# Changing a nanobody against a DUF4240 protein

The target is the DUF4240 domain-containing protein from Puia dinghuensis.

Target sequence: MTHSMTNEKNSFEPMDEEKYWQIIDQSLKEGPYQSYQEQYLIHKLRKLSIVEIVKFELRTDELMHNSRTNQLWCAASLLNDGCSDDAFDYFRYWLISRGNKVYHDALKNPDSLIEEIIPNKQYYRFETFGYMAYKVFTEKTGGNLCDYIQDDRKHNKRTNIVFTWSYEEPETMRAICPNLFYELWRR

Starting nanobody, numbered sequentially along the chain: QVQLVESGGGSVQAGGSLRLSCAASGQISSLFAVGWFRQAPGKEREGVAALFRVLGFLYYADSVKGRFTVSLDNAKNTVYLQMNSLKPEDTALYYCAALEDDSLSWQNPDDLDYWGQGTQVTVSA

Predicted complex (target, then binder):
């Protein structure tokens, strides 16, 4: 009886971070709407090999993991007037989509996102960013990237976040993000 | 070049099983993906199952999930398709196919580098 080669998944490294950010930073030039940026990124992903698409998603997952922090959740809650677990995922996809500098500045100090406030913008989130690699992977293979990636994600367990802020104690949020708080807080 | 030769087709009644074999003239281990397509009379050729060797990933069409299993024997340079709980809708000419270049699409038959001649599977009610 033969052994299935497919029971031993290959472990790929995430895409080179400089290459990843070059793709994201270029996509920001596609005009004012997330739909234009999304169309550019899907088009770019279609030109990558199947292995490169997997590596792109692995890099996205790592950036999502690394941005899941107490302080960024505070900023997300100020920007979006509250922020559930799912909304925080979508916010972090938005954060990644802002490019290398914005992402890393916000990791160091989430109050830096004061510079990213857009007049009349209601929500800071980009849910469909998280679907792009899955869409293109299915186009090329017929399969679901989630089935491939799930076992890898078991090794990247989420840690519990210890919150030092709450919406019921506004001064705790102001301590983390004073400029966002001044601009956005609703009483 | 790689040649693919299918065998194991035949007639069975609904609920029965068949095992298809695809013997390769070259090393299957050098291919990115290898697997099976089928074509029923008057229909387009559709992907059934694939083994994406470099990814370590299996693909199955929704219509065959849980019933069909693709596997590889490297020593024999042979790909298998175990087909269980067969239905009349599974009646088709079954092809082995392979893809060398992972910049191309498995789901586009025109992108595939190698094809076998096909083996007939007939499932009677």
């Amino acid at each position: 009886m033969t052994h299935s080669m497919t029971n031993e998944k290959n472990s790929f490294e995430p895409m080179d971070e400089e290459k990843y950010w070059q793709i994201i930073d270029q996509s920001l030039k596609e005009g004012p709407y997330q739909s234009y940026q999304e169309q550019y990124l899907i088009h770019k992903l279609r030109k990558l090999s199947i292995v490169e698409i997997v590596k792109f998603e692995l890099r996205t997952d790592e950036l999502m993991h690394n941005s899941r922090t107490n302080q960024l959740w505070c900023a997300a809650s100020l920007l979006n007037d509250g922020c559930s677990d799912d909304a925080f995922d979508y916010f972090r996809y938005w954060l990644i989509s802002r490019g290398n500098k914005v992402y890393h500045d916000a990791l160091k100090n989430p109050d830096s996102l004061i510079e990213e406030i857009i007049p009349n913008k209601q929500y800071y989130r980009f849910e469909t960013f998280g679907y792009m690699a899955y869409k293109v992977f299915t186009e090329k293979t017929g399969g679901n990237l989630c089935d491939y990636i799930q076992d890898d994600r078991k090794h990247n367990k989420r840690t519990n976040i210890v919150f030092t802020w709450s919406y019921e104690e506004p001064e705790t949020m102001r301590a983390i993000c004073p400029n966002l708080f001044y601009e956005l807080w609703r009483r | 070049q790689v040649q693919l030769v299918e065998s194991g087709g035949g007639s069975v009644q609904a609920g029965g099983s068949l095992r298809l074999s695809c013997a390769a003239s070259g090393q299957i281990s050098s291919l990115f993906a290898v697997g099976w397509f089928r074509q029923a009379p008057g229909k387009e050729r559709e992907g059934v199952a694939a083994l994406f060797r470099v990814l370590g990933f299996l693909y199955y069409a929704d219509s065959v999930k849980g019933r069909f299993t693709v596997s590889l024997d490297n020593a024999k340079n042979t790909v298998y398709l175990q087909m269980n709980s067969l239905k009349p809708e599974d009646t088709a000419l079954y092809y082995c196919a392979a893809l060398e270049d992972d910049s191309l699409s498995w789901q586009n038959p025109d992108d595939l580098d190698y094809w076998g001649q096909g083996t007939q599977v007939t499932v009677s009610a």

All structures and outcomes here are a structural model's predictions, plausible but untested by experiment.

## Round 1: Leu55Ser

Leu55Ser, in the binder's CDR2, lowers predicted affinity. The parent's leucine rests against target Phe12, Phe137 and Tyr148. Small, polar serine probably cannot cover this aromatic patch, and the model finds no reliable placement for the variant.

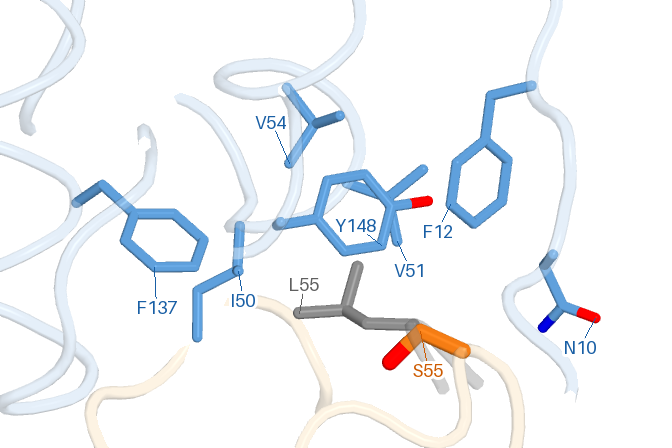
Leu55Ser overlaid on the parent's pose, with the old side chain gray, the new one orange and target residues, including Phe12, Phe137 and Tyr148, blue. Each close-up shows one of several predicted models, with close polar atoms joined by dashes; the text goes by what most predictions agree on, which may be fewer bonds.

## Round 2: Val54Gly/Gln107Tyr

Val54Gly/Gln107Tyr ranks worse. Binder Val54 touches target Phe12 and hydrogen-bonds through its backbone to Asn10, while Gln107 in CDR3 lies along target residues 139–142. Glycine may sacrifice packing, or tyrosine may crowd that stretch, but the variant's pose is too uncertain to tell.

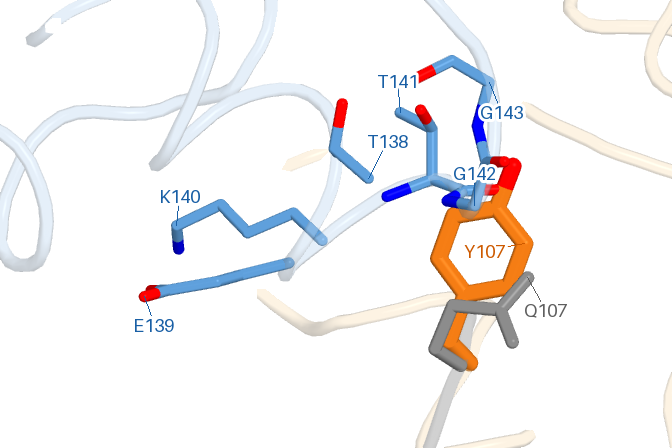
Gln107Tyr overlaid on the parent's pose, beside target Glu139 to Gly142.

## Round 3: Phe32Val/Val54His

The calculation disfavors Phe32Val/Val54His. The parent's Phe32, in CDR1, meets target Ile50, and its Val54 meets target Phe12. Shrinking one side chain and making the other more polar could weaken both hydrophobic contacts, though no dependable pose emerges.

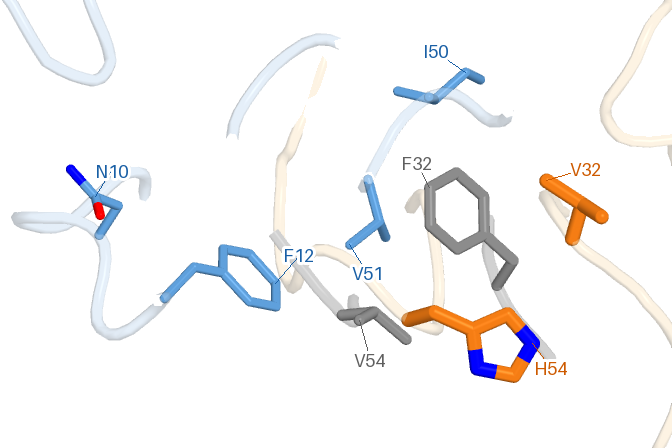
Phe32Val/Val54His with target Asn10, Phe12, Ile50 and Val51.

## Round 4: Gly56Tyr/Gln107Met

Gly56Tyr/Gln107Met comes out behind in the prediction. Binder Gly56 only grazes the target's N-terminal loop, so its value may be the backbone freedom it gives CDR2. Methionine removes the amide of binder Gln107, which hydrogen-bonds to target Thr141's backbone. Without a trustworthy pose, neither change can be singled out.

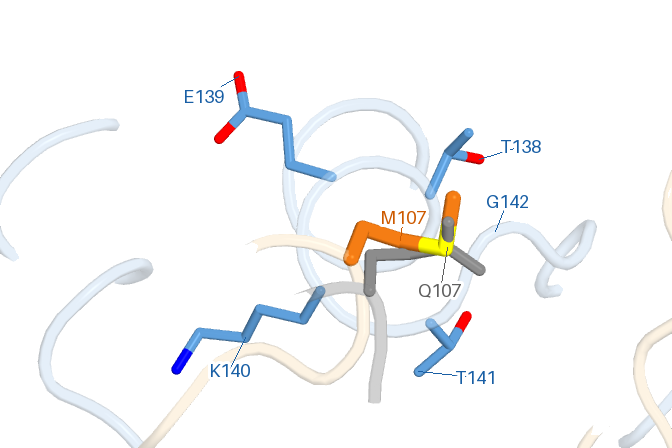
Gln107Met beside target Thr138 to Gly142.

## Round 5: Ser105Pro/Trp106Leu

Predicted affinity decreases with Ser105Pro/Trp106Leu. Both original CDR3 residues hydrogen-bond to the backbone of target Lys140, and the serine also to that of Glu139. Proline lacks a hydroxyl and restricts the loop, which may explain why the variant is not placed reliably.

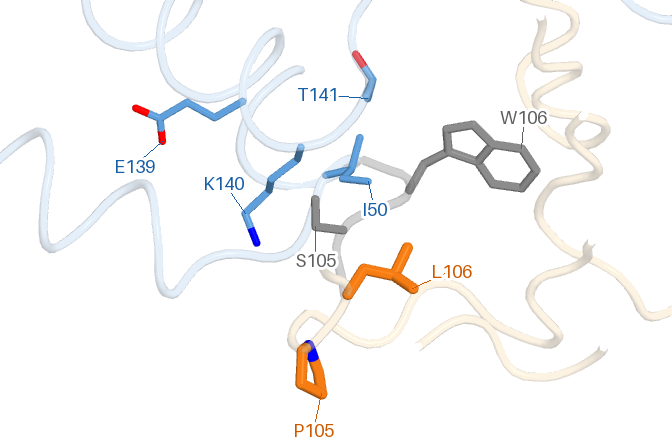
Ser105Pro/Trp106Leu overlaid on the parent's pose, near target Glu139 and Lys140.

## Round 6: Tyr59Val/Glu100Arg

Tyr59Val/Glu100Arg ranks far better and becomes the parent. In CDR2, Tyr59 touches target Gly142, whereas valine reaches Gly143 too, perhaps because a compact side chain sits closer to this glycine loop. Position 100 in CDR3 has no lasting target contact before or after, so the charge reversal could only act indirectly.

Elsewhere, binder Phe57 gains target Asp147 and binder Asp102 adds packing against target Ser49, while binder Ser103 and Gln107 lose hydrogen bonds. Either change could be responsible for the improvement.

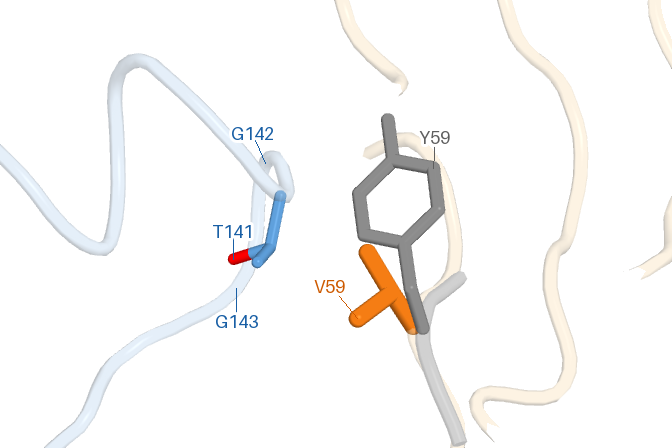
Tyr59Val with target Thr141, Gly142 and Gly143.

## Round 7: Trp106Ser

With Trp106Ser, predicted affinity is far lower. The tryptophan bonds to target Lys140 backbone to backbone, which serine could also do, so contacts do not explain the drop or the uncertain pose. The large ring may support CDR3's shape.

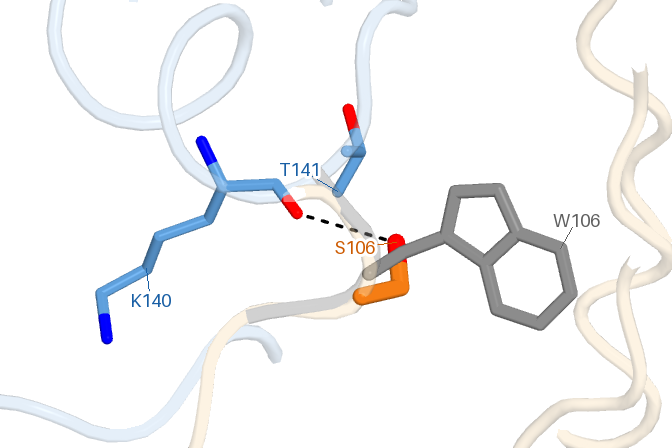
Trp106Ser beside target Lys140 and Thr141.

## Round 8: Leu55Phe/Val59Phe

Leu55Phe/Val59Phe is strongly disfavored by the calculation. The parent's leucine fits the target's aromatic patch, and its valine the glycine loop. Both positions stay hydrophobic, yet the model cannot settle on a pose, suggesting that a ring is too bulky for at least one site.

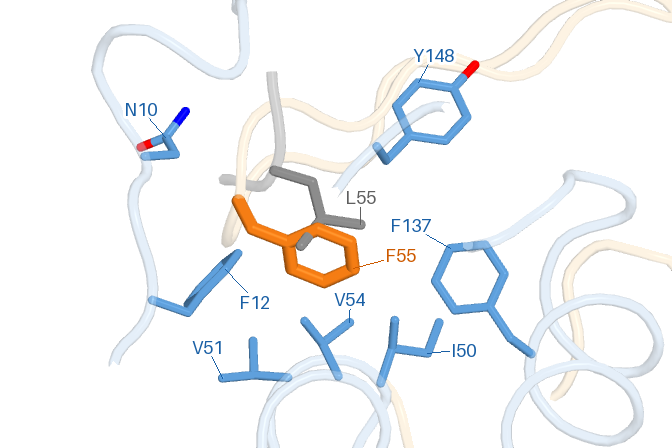
Leu55Phe among target Phe12, Phe137 and Tyr148.

## Round 9: Gly56Tyr/Val59Leu

Gly56Tyr/Val59Leu ranks far worse. Binder Gly56 skims target residues 7–9 and binder Val59 rests on the glycine loop, but their replacements cannot be located reliably. Gly56Tyr has now appeared in two losing pairs, which casts suspicion on it, although the longer leucine may also fit poorly.

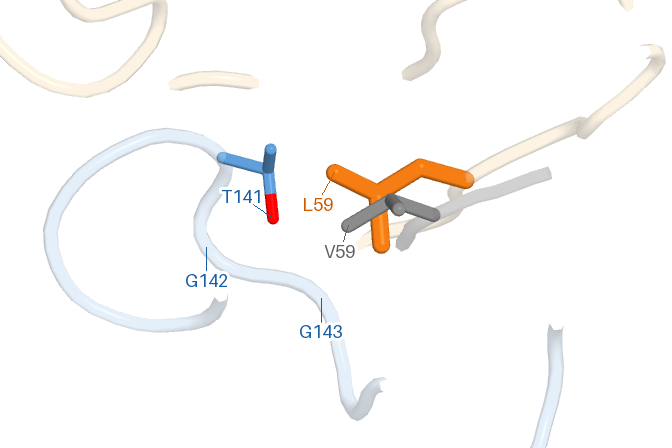
Val59Leu beside target Thr141, Gly142 and Gly143.

## Round 10: Val59Tyr/Leu104Val

Predicted affinity decreases sharply with Val59Tyr/Leu104Val. Leu104, in CDR3, only brushes target Ile50, so losing valine's fit against the glycine loop is a tempting explanation. However, the new pose is unresolved, and the leucine could matter to CDR3's shape.

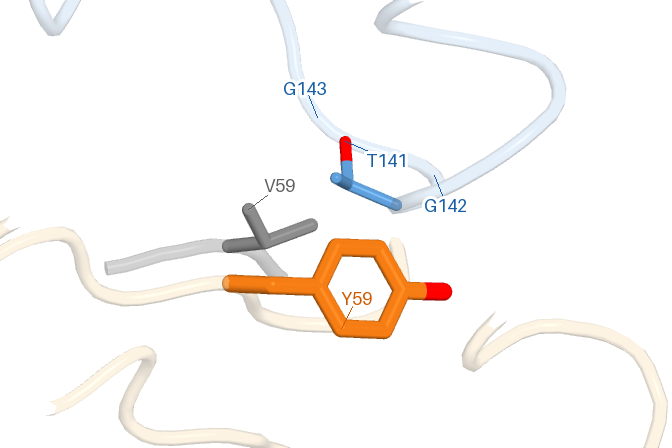
Val59Tyr with target Thr141, Gly142 and Gly143.

## Round 11: Leu31Phe/Val59Tyr

Leu31Phe/Val59Tyr comes out far behind in the prediction. Position 31 in CDR1 makes no persistent target contact with either residue. Binder Tyr59 keeps target Gly142 but misses Gly143, and binder Phe57 loses target Asp147. This reverses contact gains from round 6 despite retaining Arg100, pointing toward Val59 as important, though Leu31Phe may contribute.

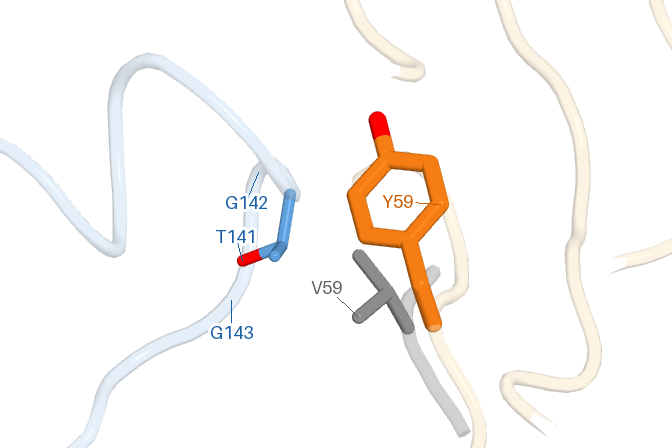
Val59Tyr next to target Thr141 to Gly143.

## Round 12: Ser105Tyr/Trp106Leu

Ser105Tyr/Trp106Leu has much lower predicted affinity. In the parent, both positions hold the backbone of target Lys140, near a helix end. The variant has no convincing pose; tyrosine may be too long to replace serine's hydrogen bond, or leucine too small to brace CDR3.

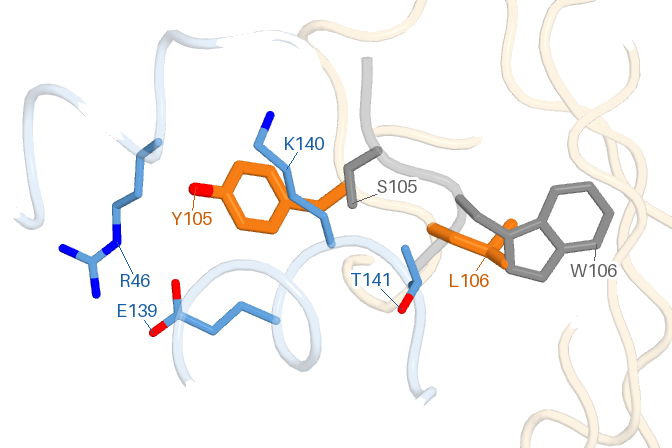
Ser105Tyr/Trp106Leu with target Arg46, Glu139, Lys140 and Thr141.

## Round 13: Gln107Met

Gln107Met has higher predicted affinity and is carried forward. Like glutamine, methionine lies along target residues 139–142 and bonds backbone to backbone with Lys140, so the contacts alone do not explain the gain. With the hydrogen bond to target Thr141 already gone since round 6, a nonpolar chain of similar length may be cheaper to bury. The same change lost in round 4, but with Gly56Tyr and on a different parent.

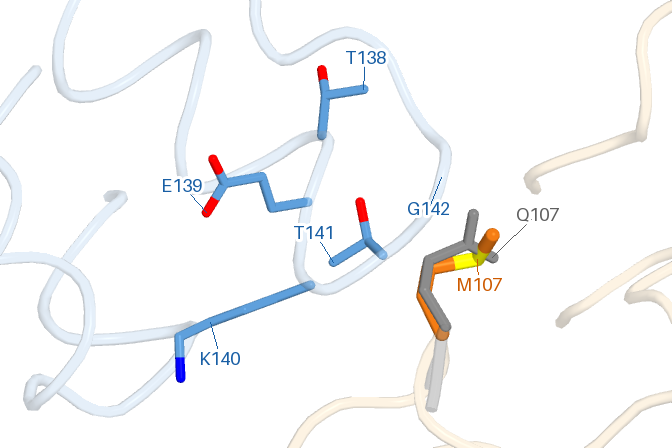
Gln107Met alongside target Glu139, Lys140, Thr141 and Gly142.

## Round 14: Asp102Asn/Ser105Lys

The calculation heavily disfavors Asp102Asn/Ser105Lys. Asp102 in CDR3 hydrogen-bonds to target Ser49 and the backbones of Ile50 and Val51, at a helix start where negative charge is generally welcome. Asparagine removes that charge, while lysine brings positive charge toward target Lys140. Either could explain why the variant finds no clear placement.

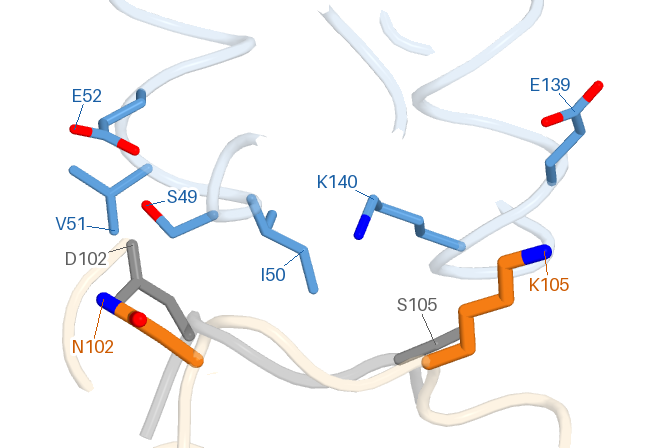
Asp102Asn/Ser105Lys with target Ser49, Ile50, Val51 and Lys140.

## Round 15: Leu104Trp/Ser105Trp

Leu104Trp/Ser105Trp ranks much worse. Binder position 104 still hardly reaches the target. Binder Trp105 spreads across target Arg46, Glu139 and Lys140, but serine's hydrogen bond disappears and binder Val59 loses target Gly142. The added packing apparently does not repay those losses.

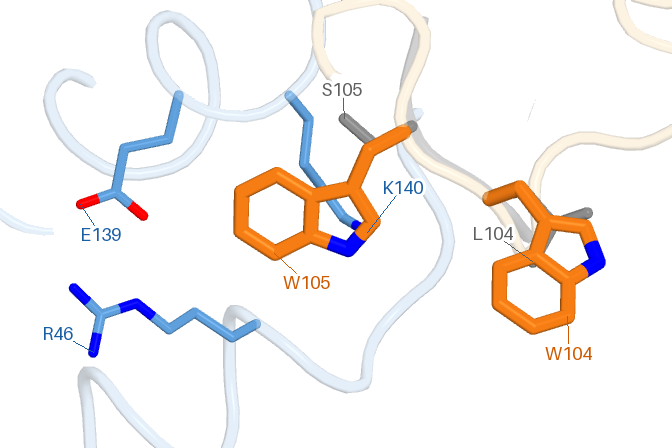
Leu104Trp/Ser105Trp near target Arg46, Glu139 and Lys140.

## Round 16: Phe57Leu/Ser103Ala

Phe57Leu/Ser103Ala comes out ahead in the prediction, and both changes are kept. In CDR2, Leu57 retains target Phe137 and Asp147 but gives up Tyr148. In CDR3, Ser103 only grazes target Ser49 and Lys140, and alanine just Ser49. No new contact explains the gain; an easier fit for leucine or removal of an underused hydroxyl might.

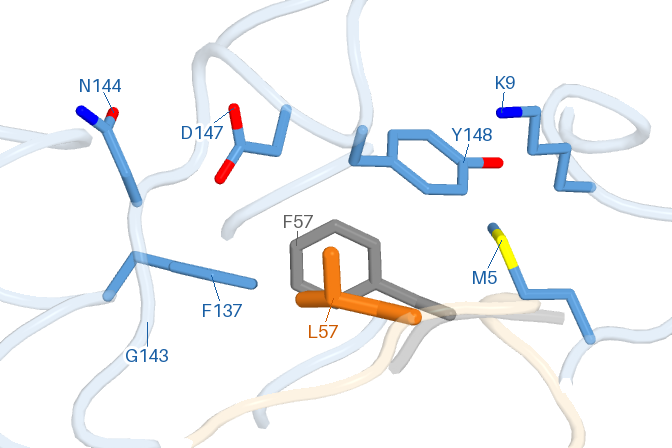
Phe57Leu with target Phe137, Asp147 and Tyr148.

## Round 17: Phe52Leu/Arg100Lys

Predicted affinity increases with Phe52Leu/Arg100Lys, and both changes are kept. Leu52 in CDR2 touches target Thr141 as phenylalanine does, and binder position 100 still lacks a steady partner.

The differences lie elsewhere. Binder Leu57 reaches target Tyr148, and the backbones of binder Ala103 and Leu104 bond to target Ile50 and Lys140, respectively. In exchange, binder Asp102 loses its backbone-to-backbone bond with Ile50, binder Ser105 its bond to Lys140, and binder Met107 its contact with target Glu139. The loops seem to resettle, though which change drives this is unknown.

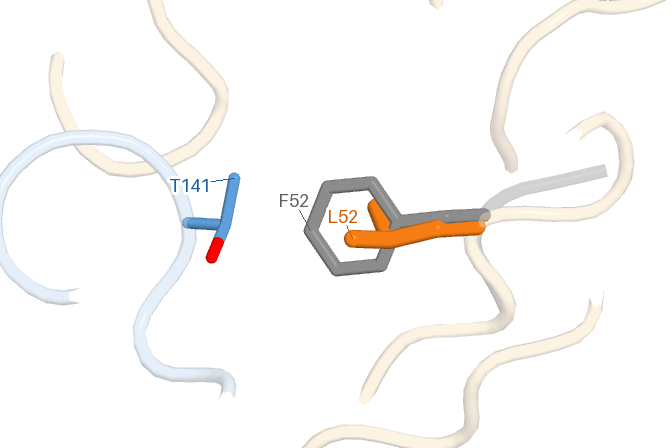
Phe52Leu beside target Thr141.

## The final design

The best design overall is the round 17 variant, which ranks far better than the start and differs from it by Phe52Leu/Phe57Leu/Tyr59Val/Glu100Lys/Ser103Ala/Gln107Met. Its interface is modelled with confidence.

Final sequence: QVQLVESGGGSVQAGGSLRLSCAASGQISSLFAVGWFRQAPGKEREGVAALLRVLGLLVYADSVKGRFTVSLDNAKNTVYLQMNSLKPEDTALYYCAALKDDALSWMNPDDLDYWGQGTQVTVSA

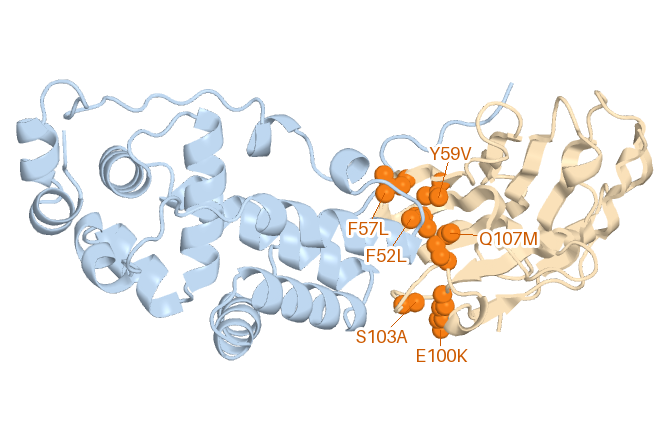
The final complex, with the target pale blue, the binder pale orange and side chains that differ from the start as orange spheres.

## What this target wants from a binder

In CDR2, the predictions favor moderately sized aliphatic side chains: Leu55 and Leu57 against the target's aromatic patch around Phe137 and Tyr148, Leu52 on target Thr141, and Val59 on target Gly142 and Gly143. Binder Phe32 and Val54 extend this hydrophobic contact to target Ile50 and Phe12, respectively.

In CDR3, they favor hydrogen bonds to exposed backbone at two target helix ends. Binder Asp102 and Ala103 engage target residues 49–51, while the backbones of binder Leu104, Trp106 and Met107 hold target Lys140. The preferred side chains are a small serine at 105, tryptophan at 106 and a flexible, nonpolar methionine at 107. A positive residue at 100 accompanies the better designs but is never tested alone.

The calculation disfavors serine at binder position 55 or 106. On the less certain evidence of paired changes, it also disfavors extra bulk at 56, 59 or 105, proline at 105, and loss of the negative charge at 102.